# Editing a minibinder against a bacterial heme-binding protein

The target is a heme-binding protein from Pseudomonadota, possibly a single domain of it. The site combines helices and loops, with exposed hydrophobic side chains among charged ones. The binder is an 84-residue minibinder that meets it mainly through its first and third helices.

Target sequence: MLILFLVFQTTFAAPVKPFLTLEMAKKIADVCEKKAKSEGWREVNIAIYDDGGNLKLFRRQDKAFLHSIKIAKLKGHTSAGLPRTTRDLGELNYKSGDRPLGIEEVPGFVIFPGGVPIITNDGYQIGGVGVSGATGDQDEECAKVGITAISSMLN

Starting binder: MPFDNIPLEDLSAEERFGVALEAYEEAKRGNEDAKEFMRALVPLFEKLPEPKPFDPSDPKQAAALQLRILARRFRRFEREEEQQ

Folding the sequences together gives this model.
């Protein structure tokens, strides 16, 4: 284990943490938007955040419901800050068999579907995607297919 | 103002939360029409069911929970304004 860490460290001039690029964010948004259109879903808002909780990209399809803009942002910000979908956060909070964790009380967090973390193949979280405007299941699928489309960039 | 024409009964639970969240943020910025809108809605949000056991995979239950939280935050906001 220590030898592997030393070998990994010596392959770089300085340690390079993976990060969410604009190219990645644009591809996620393009694929999600294309999926929503081809399936005939209601128009969506797409909000993509980096692992610092900063907005990287926001895309609103024409006629996407105005009151879903903030919801898309909340979903993306929530899933950029924790390695859980917004659906899974609700399950974690209530299905642990323990006391509720209070996640639903954290300002700026949402626990309904449509937020998905961006995690590299090596397990590093580099951001989150939030989608709102269609159904919660469709919103979540939009985010997931977008992330899958950049799998070759998540190494 | 823009809140008076929103057909809440036609919206999904998530969409209702989006409308209520915008009204809450406008109220915090001092919009009196938004405060009036929130005052009318808060009692309705507080009466939303709290089923036990809670099923977070049910979007209606998840949205209702977060609407109740929003109502509690608005009541706190109004108390804090009264104390200024």
């Amino acid at each position: 284990m220590l030898i592997l860490f030393l070998v990994f460290q010596t392959t770089f001039a300085a340690p390079v943490k993976p990060f969410l690029t604009l190219e990645m964010a644009k591809k996620i948004a393009d694929v999600c938007e294309k999926k929503a259109k081809s399936e005939g879903w209601r128009e969506v808002n797409i909000a993509i955040y980096d692992d610092g909780g900063n907005l990287k990209l926001f895309r609103r399809q024409d006629k996407a419901f105005l009151h879903s803009i903030k919801i898309a942002k909340l979903k993306g910000h929530t899933s950029a800050g924790l390695p859980r979908t917004t659906r899974d956060l609700g399950e974690l909070n209530y299905k642990s068999g323990d006391r509720p964790l209070g996640i639903e009380e954290v300002p700026g967090f949402v626990i309904f579907p449509g937020g998905v973390p961006i995690i590299t193949n090596d397990g590093y979280q580099i951001g989150g995607v939030g989608v709102s405007g269609a159904t919660g299941d469709q919103d979540e699928e939009c985010a997931k297919v977008g992330i899958t489309a950049i799998s070759s960039m998540l190494n | 103002m823009p809140f008076d024409n929103i057909p809440l009964e036609d919206l999904s639970a998530e969409e209702r939360f989006g409308v209520a969240l915008e009204a809450y943020e406008e109220a915090k910025r001092g919009n009196e029409d938004a405060k009036e809108f929130m005052r009318a809605l808060v009692p309705l949000f507080e009466k939303l069911p709290e089923p036990k056991p809670f099923d977070p995979s049910d979007p209606k239950q998840a949205a209702a929970l977060q609407l109740r939280i929003l109502a509690r935050r608005f009541r706190r906001f109004e108390r804090e304004e009264e104390q200024q």

All structures here are computed, and every verdict on binding is a prediction from the modeled interface, not a measurement. Each candidate is built from and compared with the baseline, the best design so far.

## 1. Glu15Trp + Glu25Trp + Ile69Arg

This candidate ranks worse, and the model cannot place it reliably. In the baseline, binder Glu15 and Glu25 form salt bridges with target Arg42 and Lys70, while Ile69 lies against target Glu104 and Glu105. Tryptophan cannot keep either bridge, and an arginine near the target's glutamates does not rescue the combination.

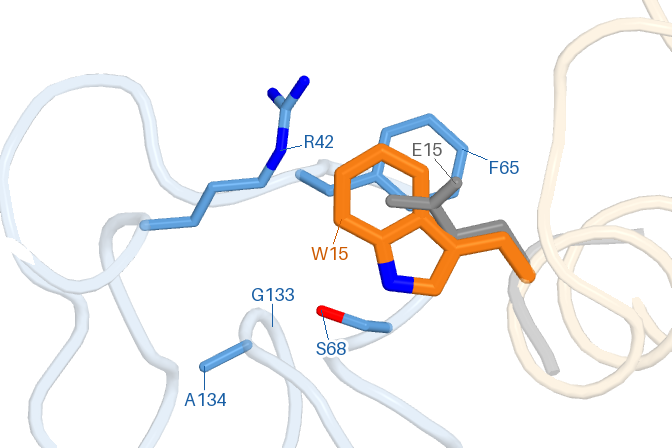
Glu15Trp near target Arg42 and Phe65, with the old side chain gray, the new one orange and target residues blue. The close-ups each come from a single predicted structure, whose polar contacts are dashed; some don't hold up in repeat predictions, and the text doesn't count them.

## 2. Glu14Asp + Val19Arg

Predicted binding is reduced, with no dependable pose. Binder Glu14, on helix 1, normally rests against target Ile71 and Phe112, pairs with Lys75 and hydrogen-bonds to Ser132. Aspartate may be too short to do all that. The other edit replaces a compact contact with target His67 by a long, charged side chain.

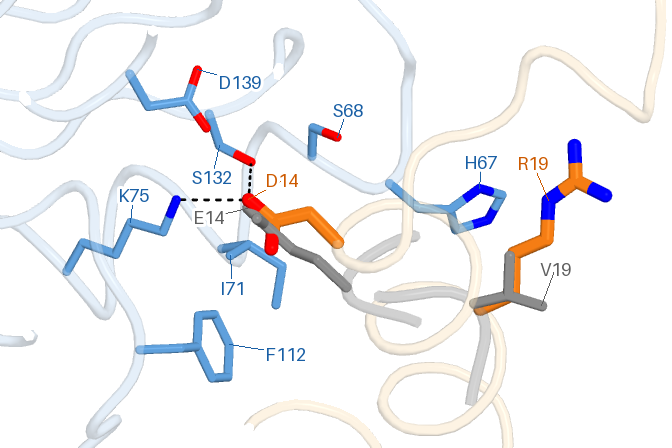
Glu14Asp + Val19Arg with target His67, Ile71, Lys75 and Ser132.

## 3. Glu14Leu + Phe17Met

The pair comes out far behind in the prediction, and its placement is uncertain. Both original residues cover target Ile71 and Phe112. Leucine suits those neighbors but offers nothing to Lys75 or Ser132, and methionine trades a rigid ring for a flexible chain. Either could be costly.

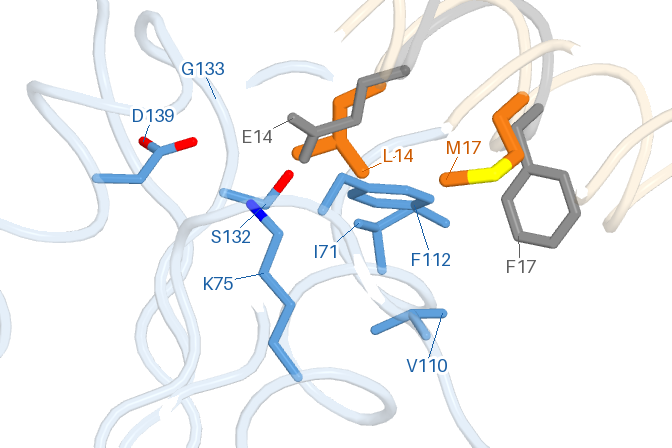
Glu14Leu + Phe17Met laid onto the earlier design's pose, beside target Ile71, Lys75 and Phe112.

## 4. Glu14Asp + Glu15Tyr

This one ranks far worse and has no trustworthy pose. Besides the shortened acid at 14, it removes the charge with which binder Glu15 pairs with target Arg42. Tyrosine could in principle lean on target Phe65, as the glutamate does, but cannot form that salt bridge.

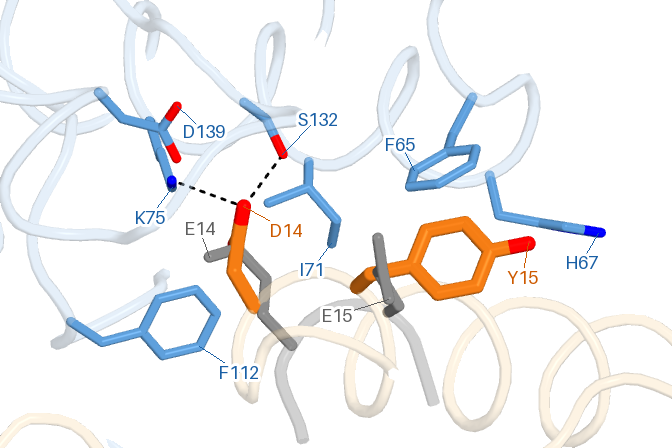
Glu14Asp + Glu15Tyr with target Phe65, Lys75 and Ser132.

## 5. Leu11Arg + Phe17Met + Glu25Lys

Predicted binding drops sharply, and no convincing complex emerges. Binder Leu11, in a loop, ordinarily sits on target Phe65, and Phe17 on Ile71 and Phe112. Both hydrophobic contacts are altered, while Lys25 would put a positive charge beside target Lys70. The separate costs cannot be told apart.

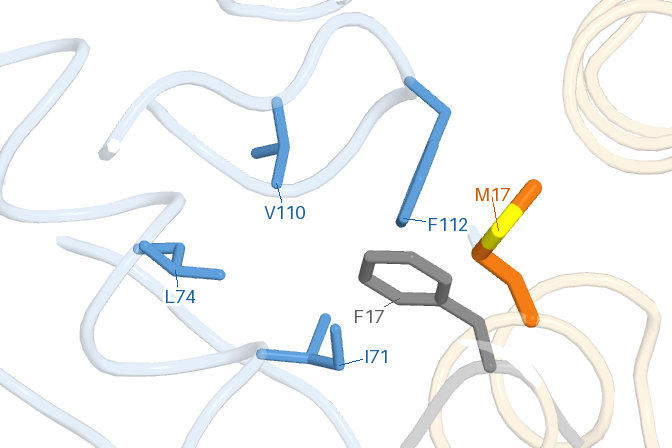
Phe17Met near target Ile71, Leu74 and Phe112.

## 6. Glu14Ala + Glu22Ile + Pro56Phe

The prediction puts this candidate far behind, without a settled pose. Alanine strips away the polar contacts of binder Glu14, and isoleucine cannot make Glu22's hydrogen bond to target His67. Phenylalanine also replaces a loop-stiffening proline that lies against target Gly90 and Glu91.

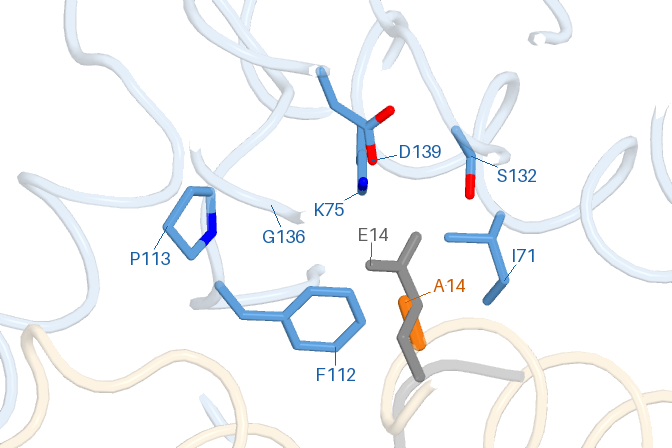
Glu14Ala among target Ile71, Lys75, Phe112 and Ser132.

## 7. Ala62Ile

Predicted binding is essentially unchanged. On helix 3, the new isoleucine touches target Ile111 and Phe112, as alanine does, while binder Gln66 loses contact with Phe112. The added bulk may simply redistribute the packing. The starting design remains the baseline.

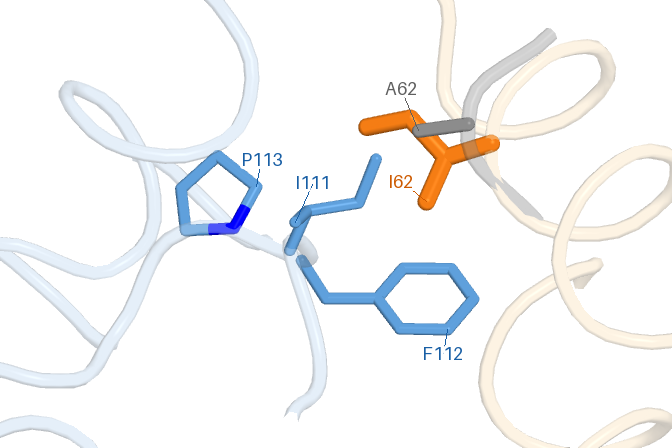
Ala62Ile beside target Ile111, Phe112 and Pro113.

## 8. Glu14Gln + Ala62Leu

Together these rank worse, and the binding mode is unresolved. Glutamine keeps glutamate's length and can hydrogen-bond, but lacks the charge for target Lys75. Leucine adds bulk against target Ile111 and Phe112, so the missing charge cannot be singled out.

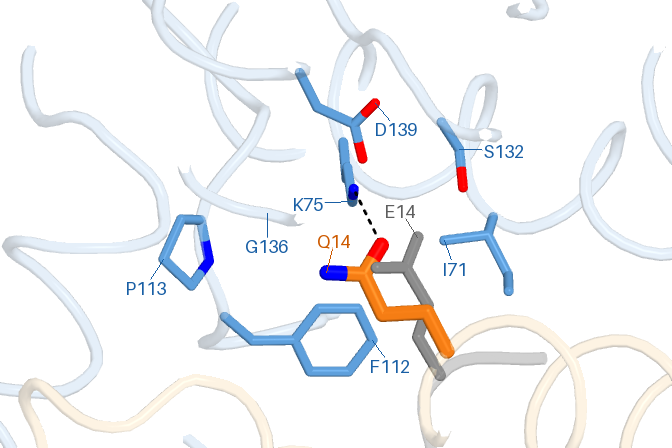
Glu14Gln near target Lys75, Ser132 and Asp139.

## 9. Glu14Asp

On its own, this edit comes out behind in the prediction, again with no reliable pose. The charge is intact and the side chain is just one methylene shorter. Reach therefore seems important for spanning target Ile71 and Phe112 while meeting Lys75 and Ser132.

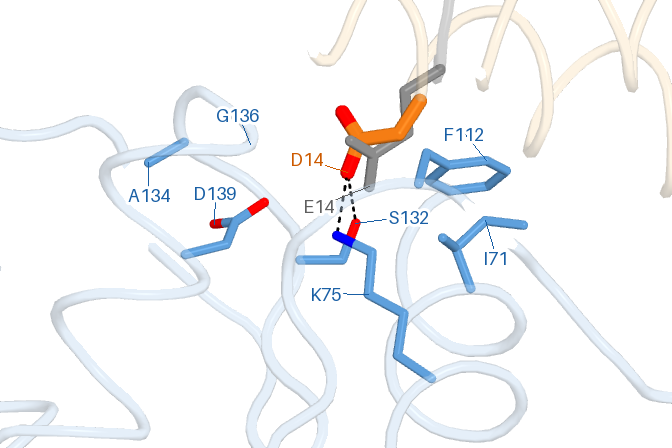
Glu14Asp with target Ile71, Lys75, Phe112 and Ser132.

## 10. Glu22Asp + Phe54Tyr

Predicted binding is greatly improved. Binder Asp22 keeps the hydrogen bond to target His67, now packs against it too, and adds a salt bridge to Lys70. In the loop before helix 3, Tyr54 retains target Tyr94 and extends to Gly90. Binder Ile6 also meets His67, while Pro56 leaves Gly90 and Leu65 leaves Glu104.

The shorter acid appears to fit well between His67 and Lys70, though either edit could drive the gain. Both enter the baseline.

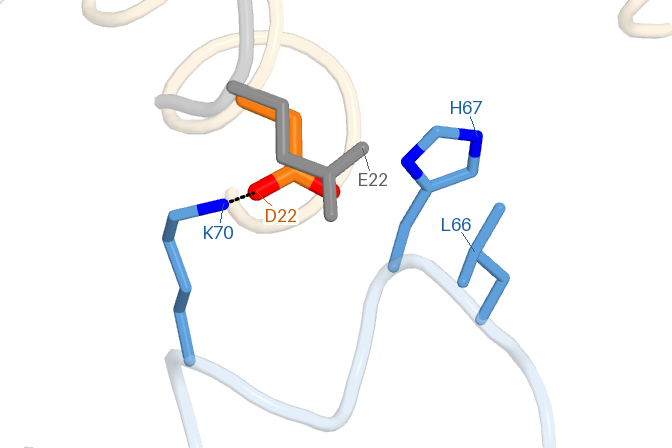
Glu22Asp beside target Leu66, His67 and Lys70.

## 11. Glu25Tyr

This ranks better and becomes the baseline. Position 25 gives up its salt bridge to target Lys70 but still packs against it. An aromatic ring can suit a lysine's long side chain, and binder Asp22 already supplies a countercharge.

Other contacts shift too. Binder Tyr54, Leu65 and Ile69 gain target Glu91, Ile111 and Phe109, respectively, while Val19 loses Phe65, and Ile69 and Arg73 lose Glu105. The benefit may not be purely local.

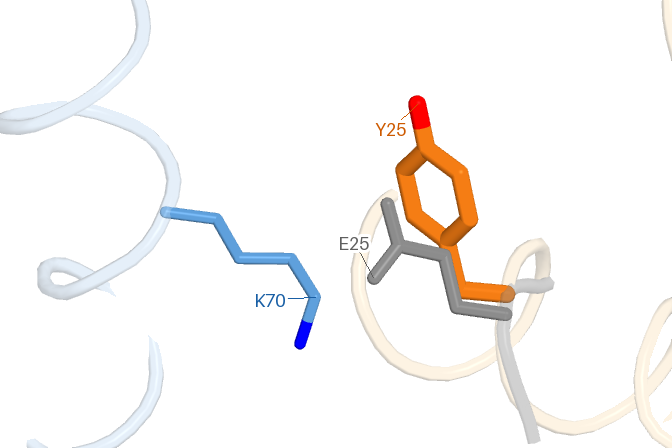
Glu25Tyr next to target Lys70.

## 12. Ile6Thr + Leu65Tyr

The candidate falls far behind in the prediction. Thr6 loses isoleucine's marginal contact with target His67. Binder Tyr65 keeps target Ile111 and hydrogen-bonds to Glu104, but gives up Tyr94. Binder Ser57 and Pro59 pick up contacts, yet Tyr54 pulls away from target Gly90, Glu91 and Ile111. The larger ring at 65 plausibly disturbs that loop, although it is not tested alone.

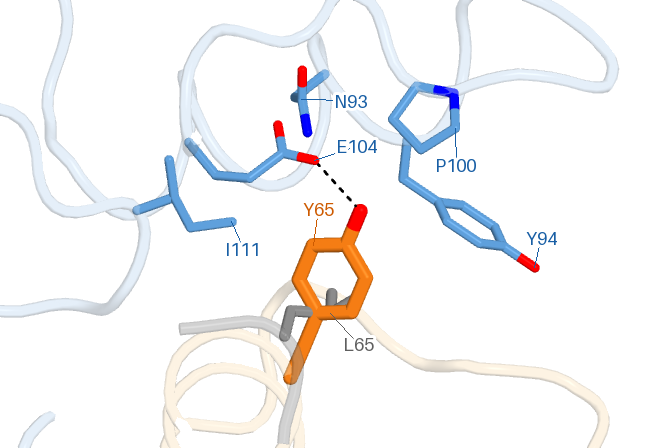
Leu65Tyr among target Tyr94, Glu104 and Ile111.

## 13. Ala62Ile

On the current baseline, this edit ranks far worse. Ile62 still touches target Ile111 and Phe112, but binder Tyr54, Leu65 and Gln66 all lose Ile111, while helix 3 regains contacts with target Glu104 and Glu105. The edit that is neutral in candidate 7 now seems to crowd its neighbors off a shared hydrophobic contact.

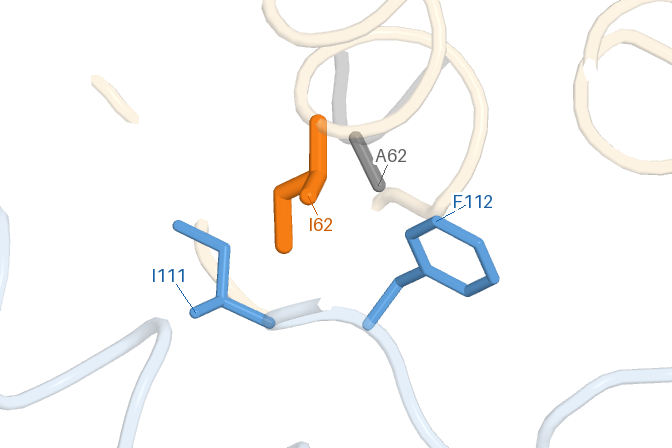
Ala62Ile against target Ile111 and Phe112.

## 14. Leu11Met

Predicted binding is reduced. Both side chains rest on target Phe65, so the contacts do not explain the difference. Methionine's greater flexibility is one possibility.

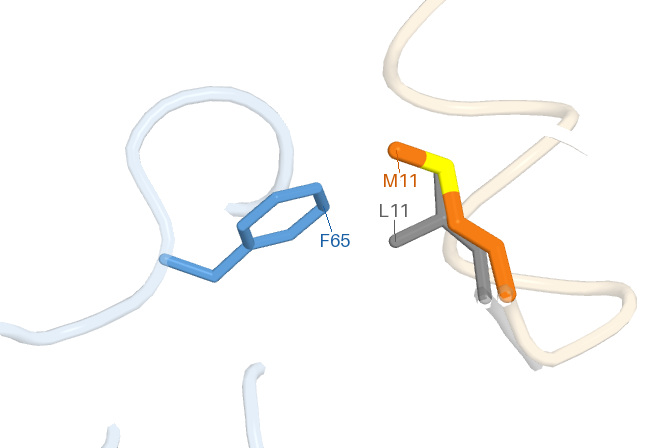
Leu11Met beside target Phe65.

## 15. Pro59Glu + Ala62Ile + Leu65Ile

This trio comes out ahead in the prediction, and all three edits are carried forward. Binder Pro59 only grazes target Phe112, whereas Glu59 hydrogen-bonds to the backbone of target Gly136. Ile62 keeps target Ile111 and Phe112, and Ile65 keeps Tyr94 and Ile111. Binder Val19 regains target Phe65, and Gln66 loses Val110.

This time Ile62 does not displace its neighbors from Ile111. Reshaping position 65 or removing the proline may make room for it, but no single edit can be credited.

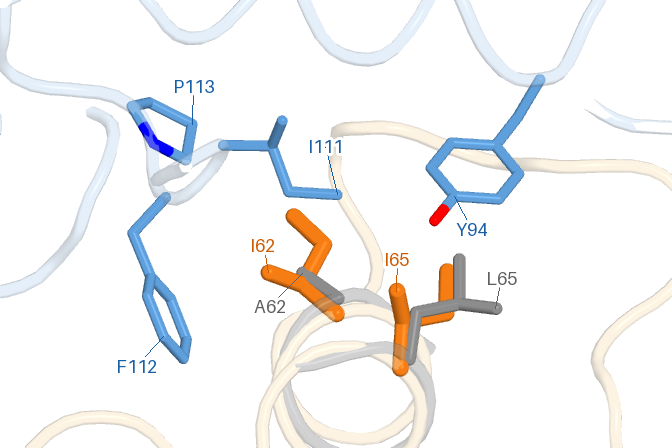
Ala62Ile + Leu65Ile with target Tyr94, Ile111 and Phe112.

## 16. Ala13Pro + Tyr25Glu + Arg39Leu

The ranking holds about level, and the baseline stays. Binder position 13 only brushes target Phe112 before and after, and position 39, on helix 2, has no lasting target contact. Glu25 lies against target Lys70 as tyrosine does, without restoring the salt bridge.

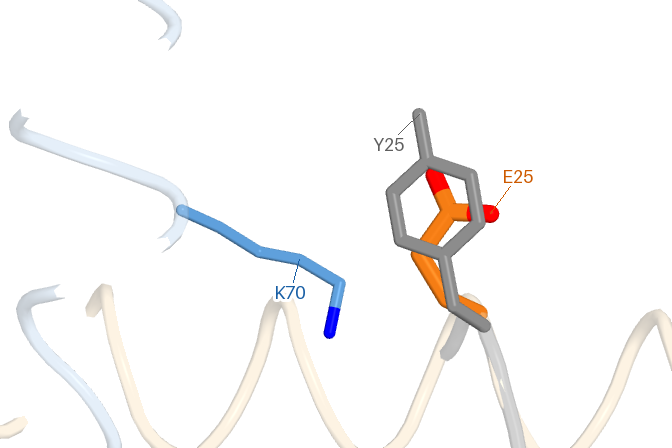
Tyr25Glu at target Lys70.

## 17. Tyr25Glu + Ser57Asp

Predicted binding is about the same, so neither edit is kept. Glu25 again rests on target Lys70. Binder Ser57 has no stable contact, while Asp57 bridges to target Arg87 but also approaches Asp137, so attraction and repulsion may cancel. With candidate 16, this suggests that tyrosine at 25 is dispensable in this background.

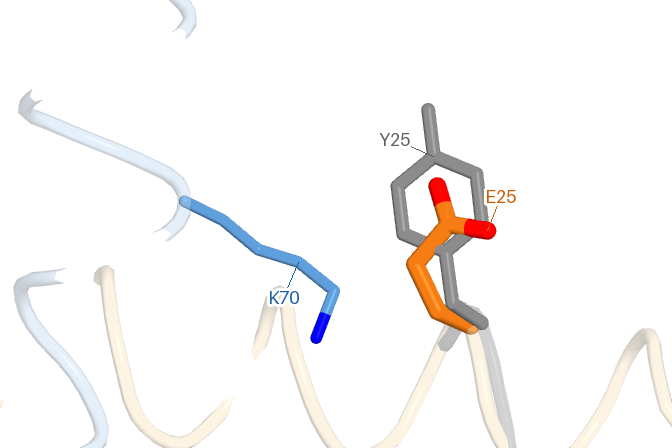
Tyr25Glu alongside target Lys70.

## 18. Glu14Ile + Glu15Lys + Phe17Glu

This set ranks far worse and cannot be placed with confidence. Ile14 cannot bond to target Lys75 or Ser132, Lys15 would face the like charge of Arg42, and Glu17 would put an acid on hydrophobic Ile71 and Phe112. All three are plausible mismatches.

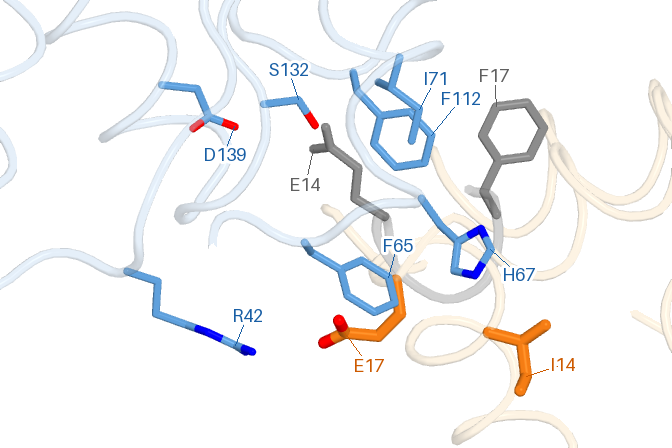
Glu14Ile + Phe17Glu laid onto the earlier design's pose, near target Ile71, Phe112 and Ser132.

## 19. Gln66Ile

Predicted binding is much reduced, and the pose becomes uncertain. Binder Gln66 hydrogen-bonds to the backbone of target Phe109 and Ile111 while packing against Ile111 and Phe112. Isoleucine suits those side chains but cannot satisfy the backbone, which probably explains the loss.

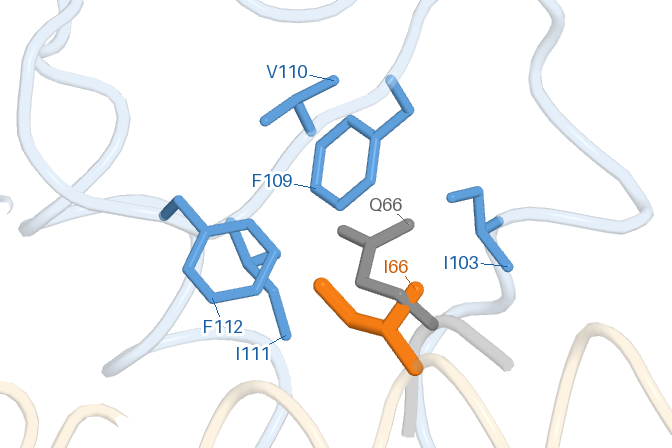
Gln66Ile near target Phe109, Val110, Ile111 and Phe112.

## What this target wants from a binder

The best design is candidate 15, carrying Glu22Asp + Glu25Tyr + Phe54Tyr + Pro59Glu + Ala62Ile + Leu65Ile. It ranks far better than the start, with a confidently modeled interface.

Final binder: MPFDNIPLEDLSAEERFGVALDAYYEAKRGNEDAKEFMRALVPLFEKLPEPKPYDPSDEKQIAAIQLRILARRFRRFEREEEQQ

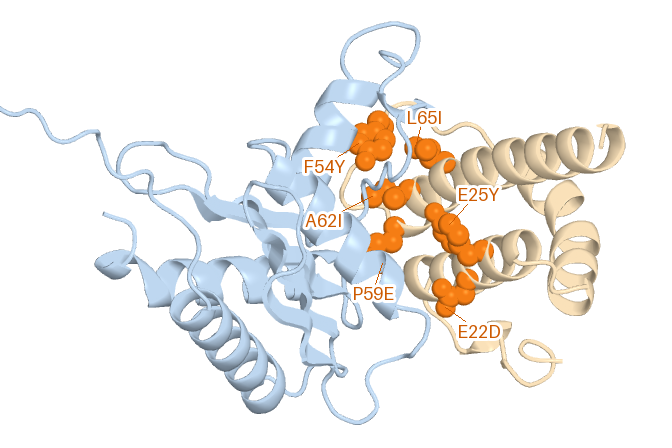
The final complex, with the target pale blue, the binder pale orange and side chains that differ from the start as orange spheres.

The predictions favor keeping two polar anchors amid hydrophobic packing. Binder Glu14 supplies a long acid for target Lys75 and Ser132, despite nearby Asp139, and every candidate that changes it ranks worse. Binder Gln66 supplies an amide for the backbone of target Phe109 and Ile111.

Around these, the favored design keeps binder Leu11 on target Phe65, Glu15 paired with Arg42, and Phe17 on Ile71 and Phe112, though edits at 15 and 17 are only tested in combination. It pairs a short acid at 22, facing target His67 and Lys70, with tyrosine at 54 against Tyr94. Position 25 accepts tyrosine or glutamate in the final background. On helix 3, branched hydrophobic residues at 62 and 65 cover target Ile111, favored together with Glu59.

The predictions argue against shortening Glu14, making position 66 purely hydrophobic, or adding bulk at 62 or 65 that pushes neighbors off target Ile111. Positive charges facing target Arg42 or Lys70 also appear only in candidates that rank worse.